The target was the Tex-like protein N-terminal domain-containing protein from Strongyloidea, possibly a single domain of it.

Target sequence: MTDERWFLDYTLEDVLNEEVSISPRVASKLVKLFADGNEVAYIARYRGDAHEGMSCDQIRQSFKIFNETK

Starting nanobody, numbered sequentially: QVQLVESGGGLVQAGDSLRLSCAASGRTSSIIATAWFRQAPGKEREFVAAIASIGSKEYYADSVRGRFTISKDNAKNTVNLRMNSLKSEDTAIYYCAAMKLGHRGEVREPSSYDYWGQGTQVTVSS

Computed backbone of the complex, before any changes:
């Protein structure tokens, strides 16, 4: 029988939640935007509906994490 | 993509303490856990301790629980293993290993770890 306490199964959204302090819902929207090829500057300026008030630095940090996990 | 470098190994006497460090560089944002494994001559590599990046949960093999402490320093991108009350049976090459985001991983299994350091020798004399 598998002892679940010895297993880790983190998602990219979990990493963004912990490292950037954004909700998993916002993280999921950002991941989708990054996967579609949208630039940080575009997201920061025009996609407030998705990032819900993140600073440009937070969006840039999120993008760095996204790229490092590809 | 990720490089791990162990340091802090050496020759000590039984009962002494020693501190190992694992420095990570490269694309480290993908790392979800860092672990120490060890291998003594003629034995299989065995799990020693691990720390999760999220929540900082610590894991220990029964043989070291209460004597060893794993911790992380996010500012320095290092994971440390403080080894107290060392015994001759702790003599081994100690390896740092890192688990990458993207799969479900069993903490104690070497195959769960994507990146490995070259190892640092710890020798405990009686």

All structures and binding effects described here were computed, and none is an experimental observation.

## Step 1

A33V, I54V and G105I together scored far below the starting design and were dropped. No reliable complex was predicted. Originally, the binder's Ala33 (CDR1) had grazed target Leu8, Gly105 (CDR3) had hydrogen-bonded to it backbone to backbone, and Ile54 (CDR2) had lain against target Tyr10, Asp14, Val15 and Glu18. The loss could not be assigned to one substitution.

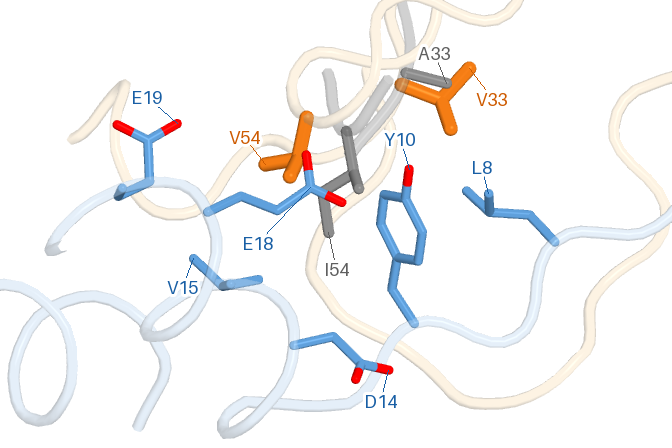
I54V and A33V near target Leu8, Tyr10, Val15 and Glu18, with old side chains in gray, new ones in orange and target residues in blue. Dashes in these pictures mark polar contacts in a single prediction; the text goes by what most predictions agree on, which may be fewer bonds.

## Step 2

With G105I and R108Y in CDR3, the design scored far below the start, which was retained. Again the binding mode was uncertain. The binder's Arg108 had rested against target Trp6. Since G105I was shared with step 1, a branched side chain may have crowded the backbone pairing with target Leu8.

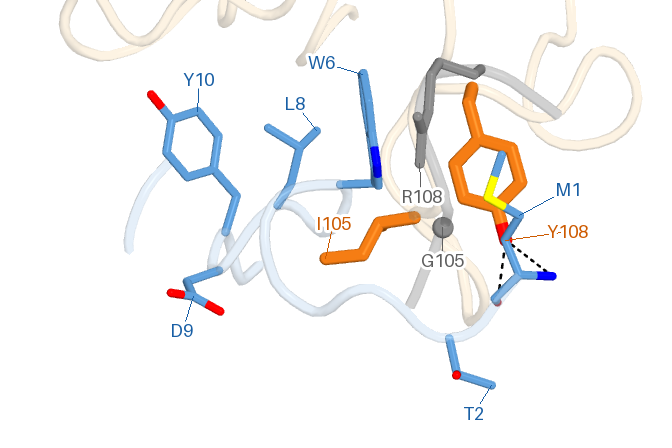
G105I and R108Y near target Trp6, Leu8 and Asp9.

## Step 3

S29G, I32P and G55A also scored far below the start and were discarded. The model found no convincing placement. In CDR1, Ser29 had hydrogen-bonded to target Glu68 and Ile32 had contacted target Tyr10, while Gly55 in CDR2 had only brushed target Glu18. Glycine removed a hydroxyl and proline restricts the backbone, so either could have unsettled CDR1.

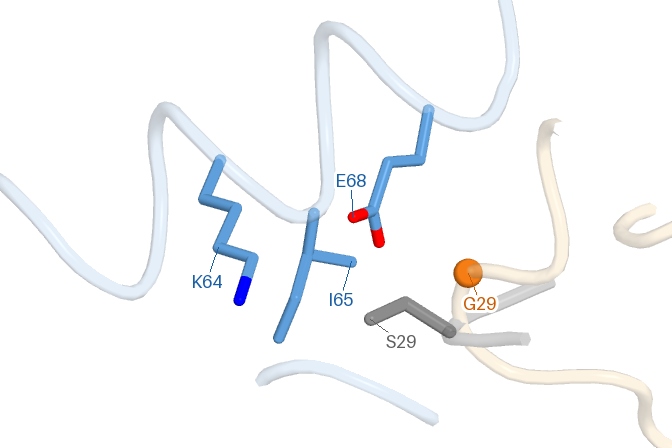
S29G near target Lys64, Ile65 and Glu68.

## Step 4

The combination of S53R, G55R and E106D scored above the start and became the best design so far. Where the binder's Ser53 had made no lasting contact, Arg53 lay against target Val15 and formed a salt bridge with Glu19. Arg55 gained a backbone hydrogen bond to target Glu18, and the contact at binder position 106 moved from target Phe7 to Trp6. Positive charge plausibly suited this acidic helix, although other contacts also shifted.

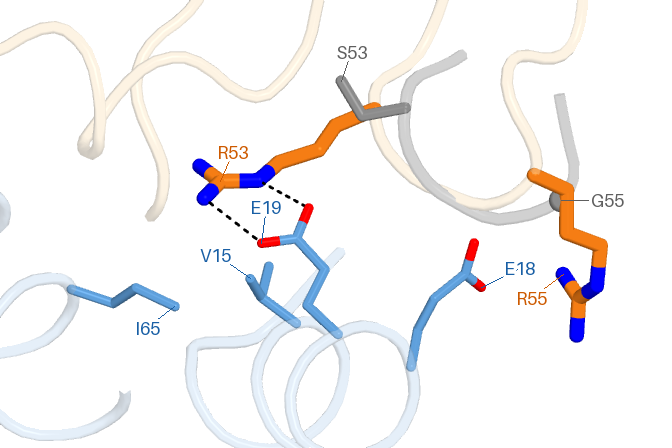
S53R and G55R near target Val15, Glu18 and Glu19.

## Step 5

The reversion R53S scored far below the best design so far, so arginine was kept. Serine lost the salt bridge to target Glu19 and the contact with Val15, and only skimmed the helix. This single substitution showed that Arg53 mattered to predicted binding in this background, probably through both its reach and its charge.

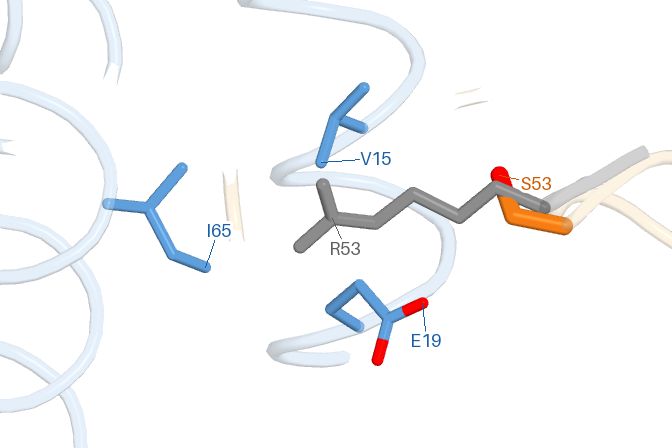
R53S near target Val15, Glu19 and Ile65.

## Step 6

R27H, S29R and A33W, all in CDR1, scored below the best design so far and were not adopted. The binder's Arg29 formed a salt bridge with target Glu68, and Trp33 reached target Tyr10. However, His27 lost arginine's hydrogen bond to the backbone of target Asn67, and the binder's Ser30, Phe47 and Arg53 each lost packing. These losses may have outweighed the gains.

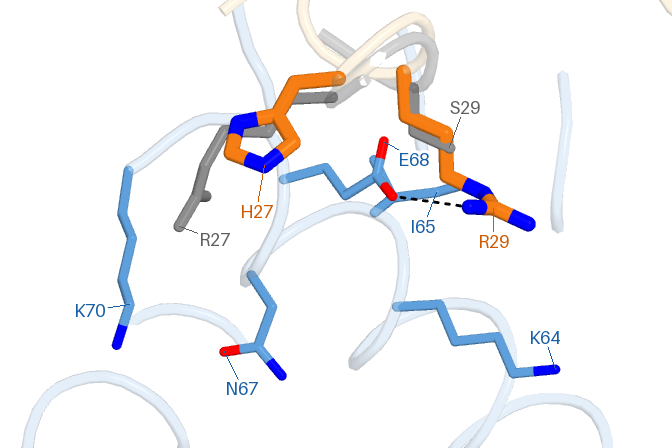
S29R and R27H near target Lys64, Asn67 and Glu68.

## Step 7

A variant carrying R53S, R55G and G105S scored below the best design so far and was set aside. The binder lost its salt bridge to target Glu19 and Arg55's backbone hydrogen bond to Glu18, while Ser105 still paired with target Leu8. The drop was smaller than for R53S alone, which the contacts did not clearly explain.

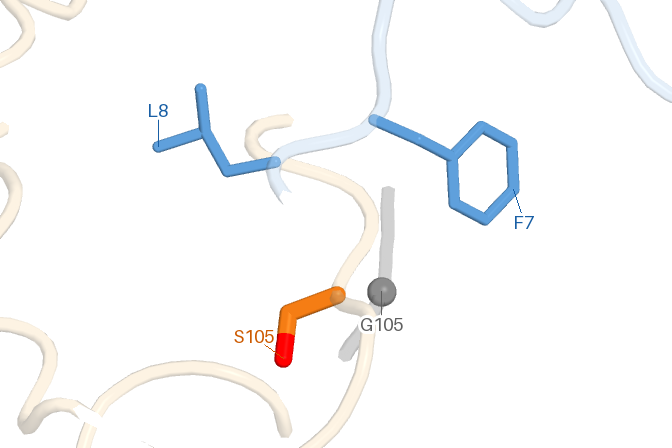
G105S near target Phe7 and Leu8.

## Step 8

R104V, G105W and D106T scored far below the best design so far and were rejected. The binder's Val104 could not replace arginine's salt bridge with target Asp9, and Trp105 lost the backbone hydrogen bond to target Leu8. Thr106 remained against target Trp6. The bulky ring may have pushed CDR3 away from the target loop.

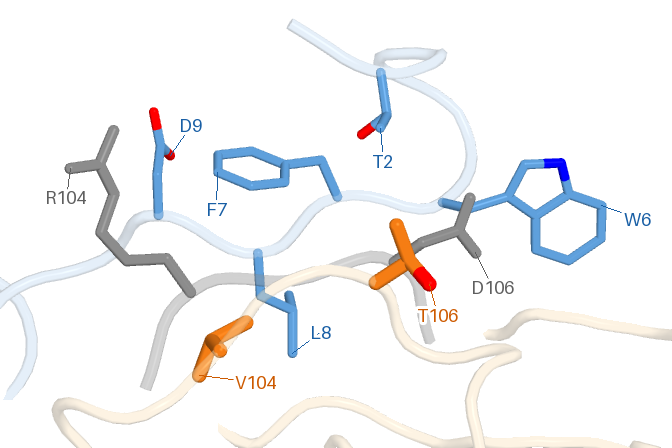
R104V and D106T near target Trp6, Phe7 and Asp9.

## Step 9

A52L in CDR2 scored above the best design so far and was carried forward. Alanine had contacted target Tyr10, whereas leucine reached both Leu8 and Tyr10. With no other substitution involved, the predicted gain most likely came from filling this hydrophobic patch more completely.

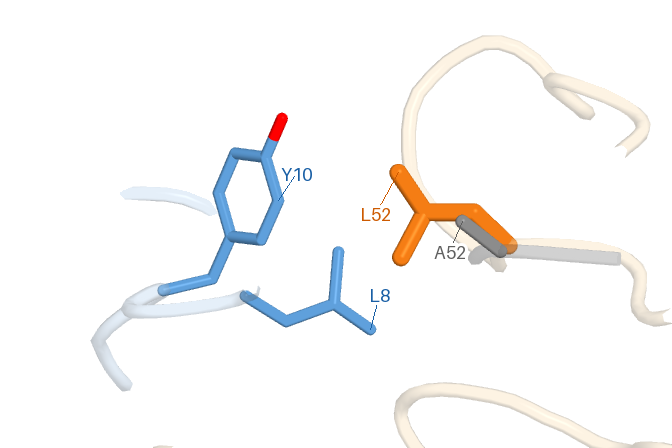
A52L near target Leu8 and Tyr10.

## Step 10

Combining M99I, G105Y and R108V in CDR3 gave a design that scored far below the best so far and was dropped. Unlike the longer, more flexible methionine, the binder's Ile99 did not hold contact with target Leu8. Tyr105 kept the backbone bond to Leu8 and added packing there, and Val108 still met target Trp6. The individual effects could not be separated.

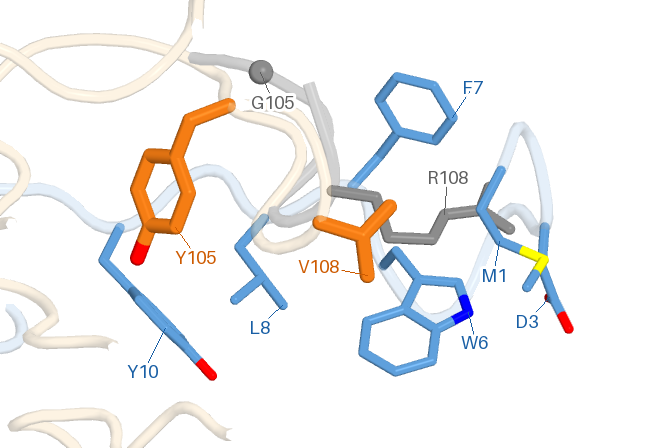
G105Y and R108V near target Trp6, Phe7 and Leu8.

## Step 11

S29F, R55G and G105S scored far below the best design so far and went no further. Lacking a hydroxyl, the binder's Phe29 gave up serine's hydrogen bonds to target Lys64 and Glu68, though its backbone bond remained. Gly55 left target Glu18, and the binder's Ile32 and Leu52 lost target Tyr10. Ser105 preserved the pairing with target Leu8. The damage thus appeared to span CDR1 and CDR2.

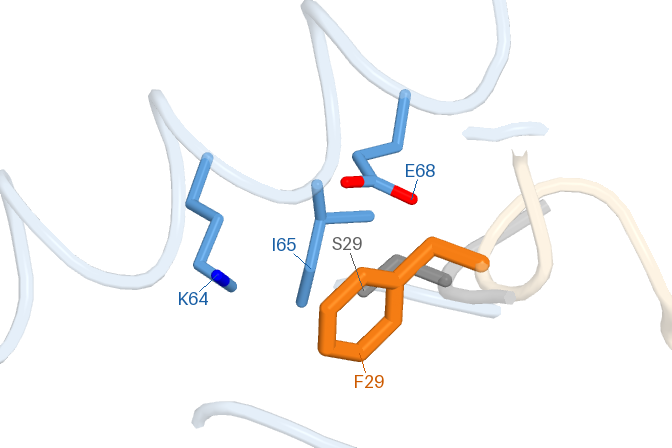
S29F near target Lys64, Ile65 and Glu68.

## Step 12

The pair K57R and D114A scored above the best design so far and replaced it. In CDR2, Arg57 lay against target Arg5, where lysine had found no steady partner, and the binder's Tyr59 gained a hydrogen bond to the Arg5 backbone. Position 114 in CDR3 had no stable target contact either way. The new contacts pointed to K57R, but removing a negative charge may also have helped against this acidic target.

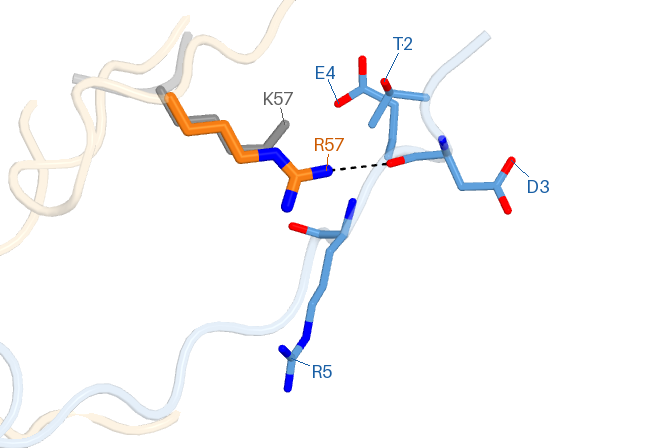
K57R near target Asp3, Glu4 and Arg5.

## Step 13

With G105K, D106N and V107I, the design scored far below the best so far and was discarded. The binder's Lys105 and Ile107 kept their backbone bonds to target Leu8 and Trp6, while Asn106 shifted from target Trp6 to Phe7. The binder's Tyr59, Leu101 and Arg104 lost contacts, but others formed, leaving the size of the drop poorly explained.

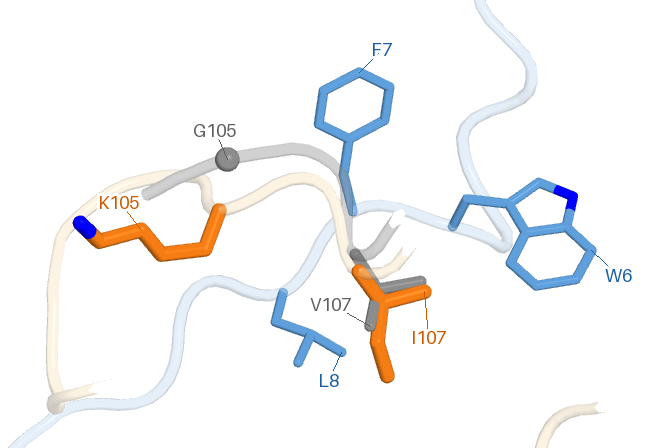
V107I and G105K near target Trp6, Phe7 and Leu8.

## Step 14

R104A and G105R scored far below the best design so far and were not kept. The binder's Ala104 still touched target Asp9 but no longer covered Phe7. Arg105 retained the backbone bond to target Leu8 without adding a contact, so moving the arginine along CDR3 apparently did not compensate.

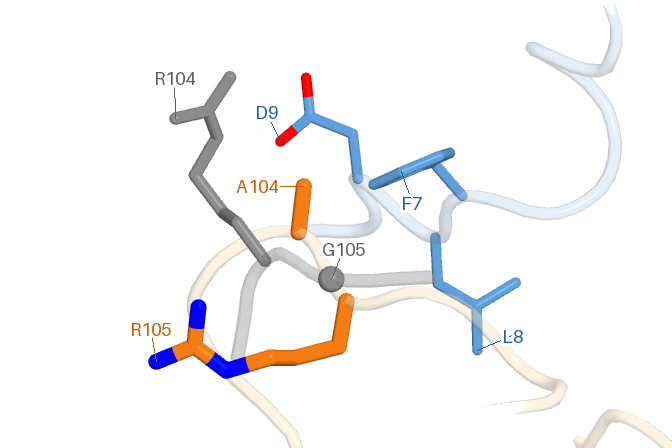
R104A and G105R near target Phe7, Leu8 and Asp9.

## Step 15

The substitutions T28R and G105N scored far below the best design so far and were rejected. In CDR1, Arg28 lost threonine's backbone hydrogen bond to target Glu68 and formed no salt bridge, despite the opposite charges. Asn105 stayed paired with target Leu8, while the binder's Asp106 slipped from target Trp6 to Phe7. Either loop could have been responsible.

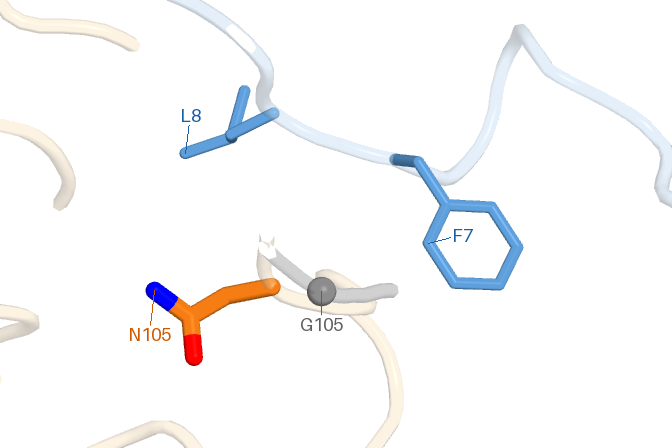
G105N near target Phe7 and Leu8.

## Step 16

G105A with D106E scored below the best design so far, which was retained. The binder's Ala105 kept the bond to target Leu8, and Glu106 contacted target Phe7 instead of Trp6, as it had at the start. The modelled loss could have reflected the longer acid or a need for glycine's backbone freedom.

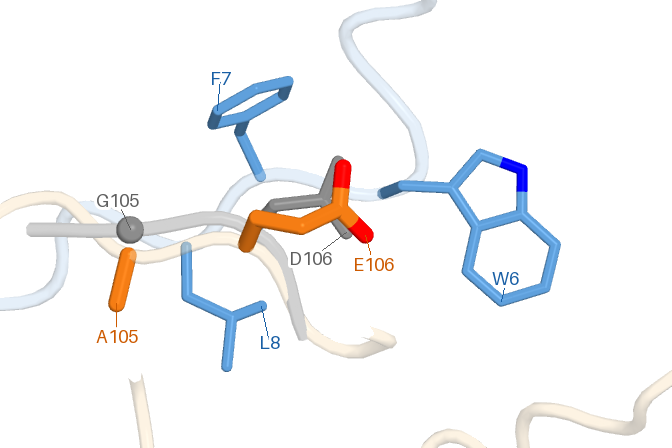
G105A and D106E near target Trp6, Phe7 and Leu8.

## Final design and target preferences

The best design overall came from step 12. It carried A52L, S53R, G55R, K57R, E106D and D114A, scored far above the start and had a confidently predicted interface.

Final sequence: QVQLVESGGGLVQAGDSLRLSCAASGRTSSIIATAWFRQAPGKEREFVAAILRIRSREYYADSVRGRFTISKDNAKNTVNLRMNSLKSEDTAIYYCAAMKLGHRGDVREPSSYAYWGQGTQVTVSS

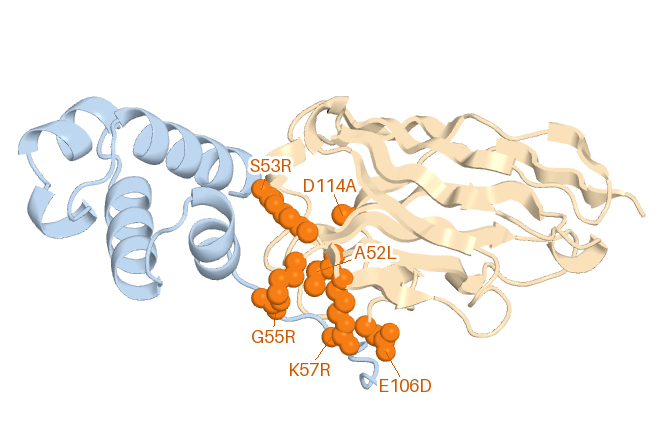
The whole final complex, with the target in pale blue, the binder in pale orange and side chains that differ from the start as orange spheres.

The predictions favored a binder that paired its backbone with the target's N-terminal loop, through Val107 to target Trp6 and Gly105 to target Leu8, and covered that loop's hydrophobic side chains. The binder's Phe47, Tyr59 and Arg108 surrounded target Trp6, Met99 met Leu8, Ile32 met Tyr10, and Arg104 covered Phe7 and Asp9. Leucine was preferred to alanine at binder position 52, where it spanned target Leu8 and Tyr10.

On the target helix bearing Val15 and Glu19, the predictions favored arginine at binder position 53, with hydrophobic Ile54 and Leu101 alongside. Arg55, Asp106, Arg57 and Ala114 belonged to improved designs but were never tested singly. Near target Asn67 and Glu68, the favored binder kept the hydrogen bonds of Arg27, Thr28 and Ser29.

The predictions argued against reverting Arg53 to serine and, less directly, against shortening Arg104 or disturbing those CDR1 bonds. Every design that replaced Gly105 scored lower, even when its backbone bond survived. Those designs all carried other substitutions, so glycine was not proven essential, but it remained the safest choice.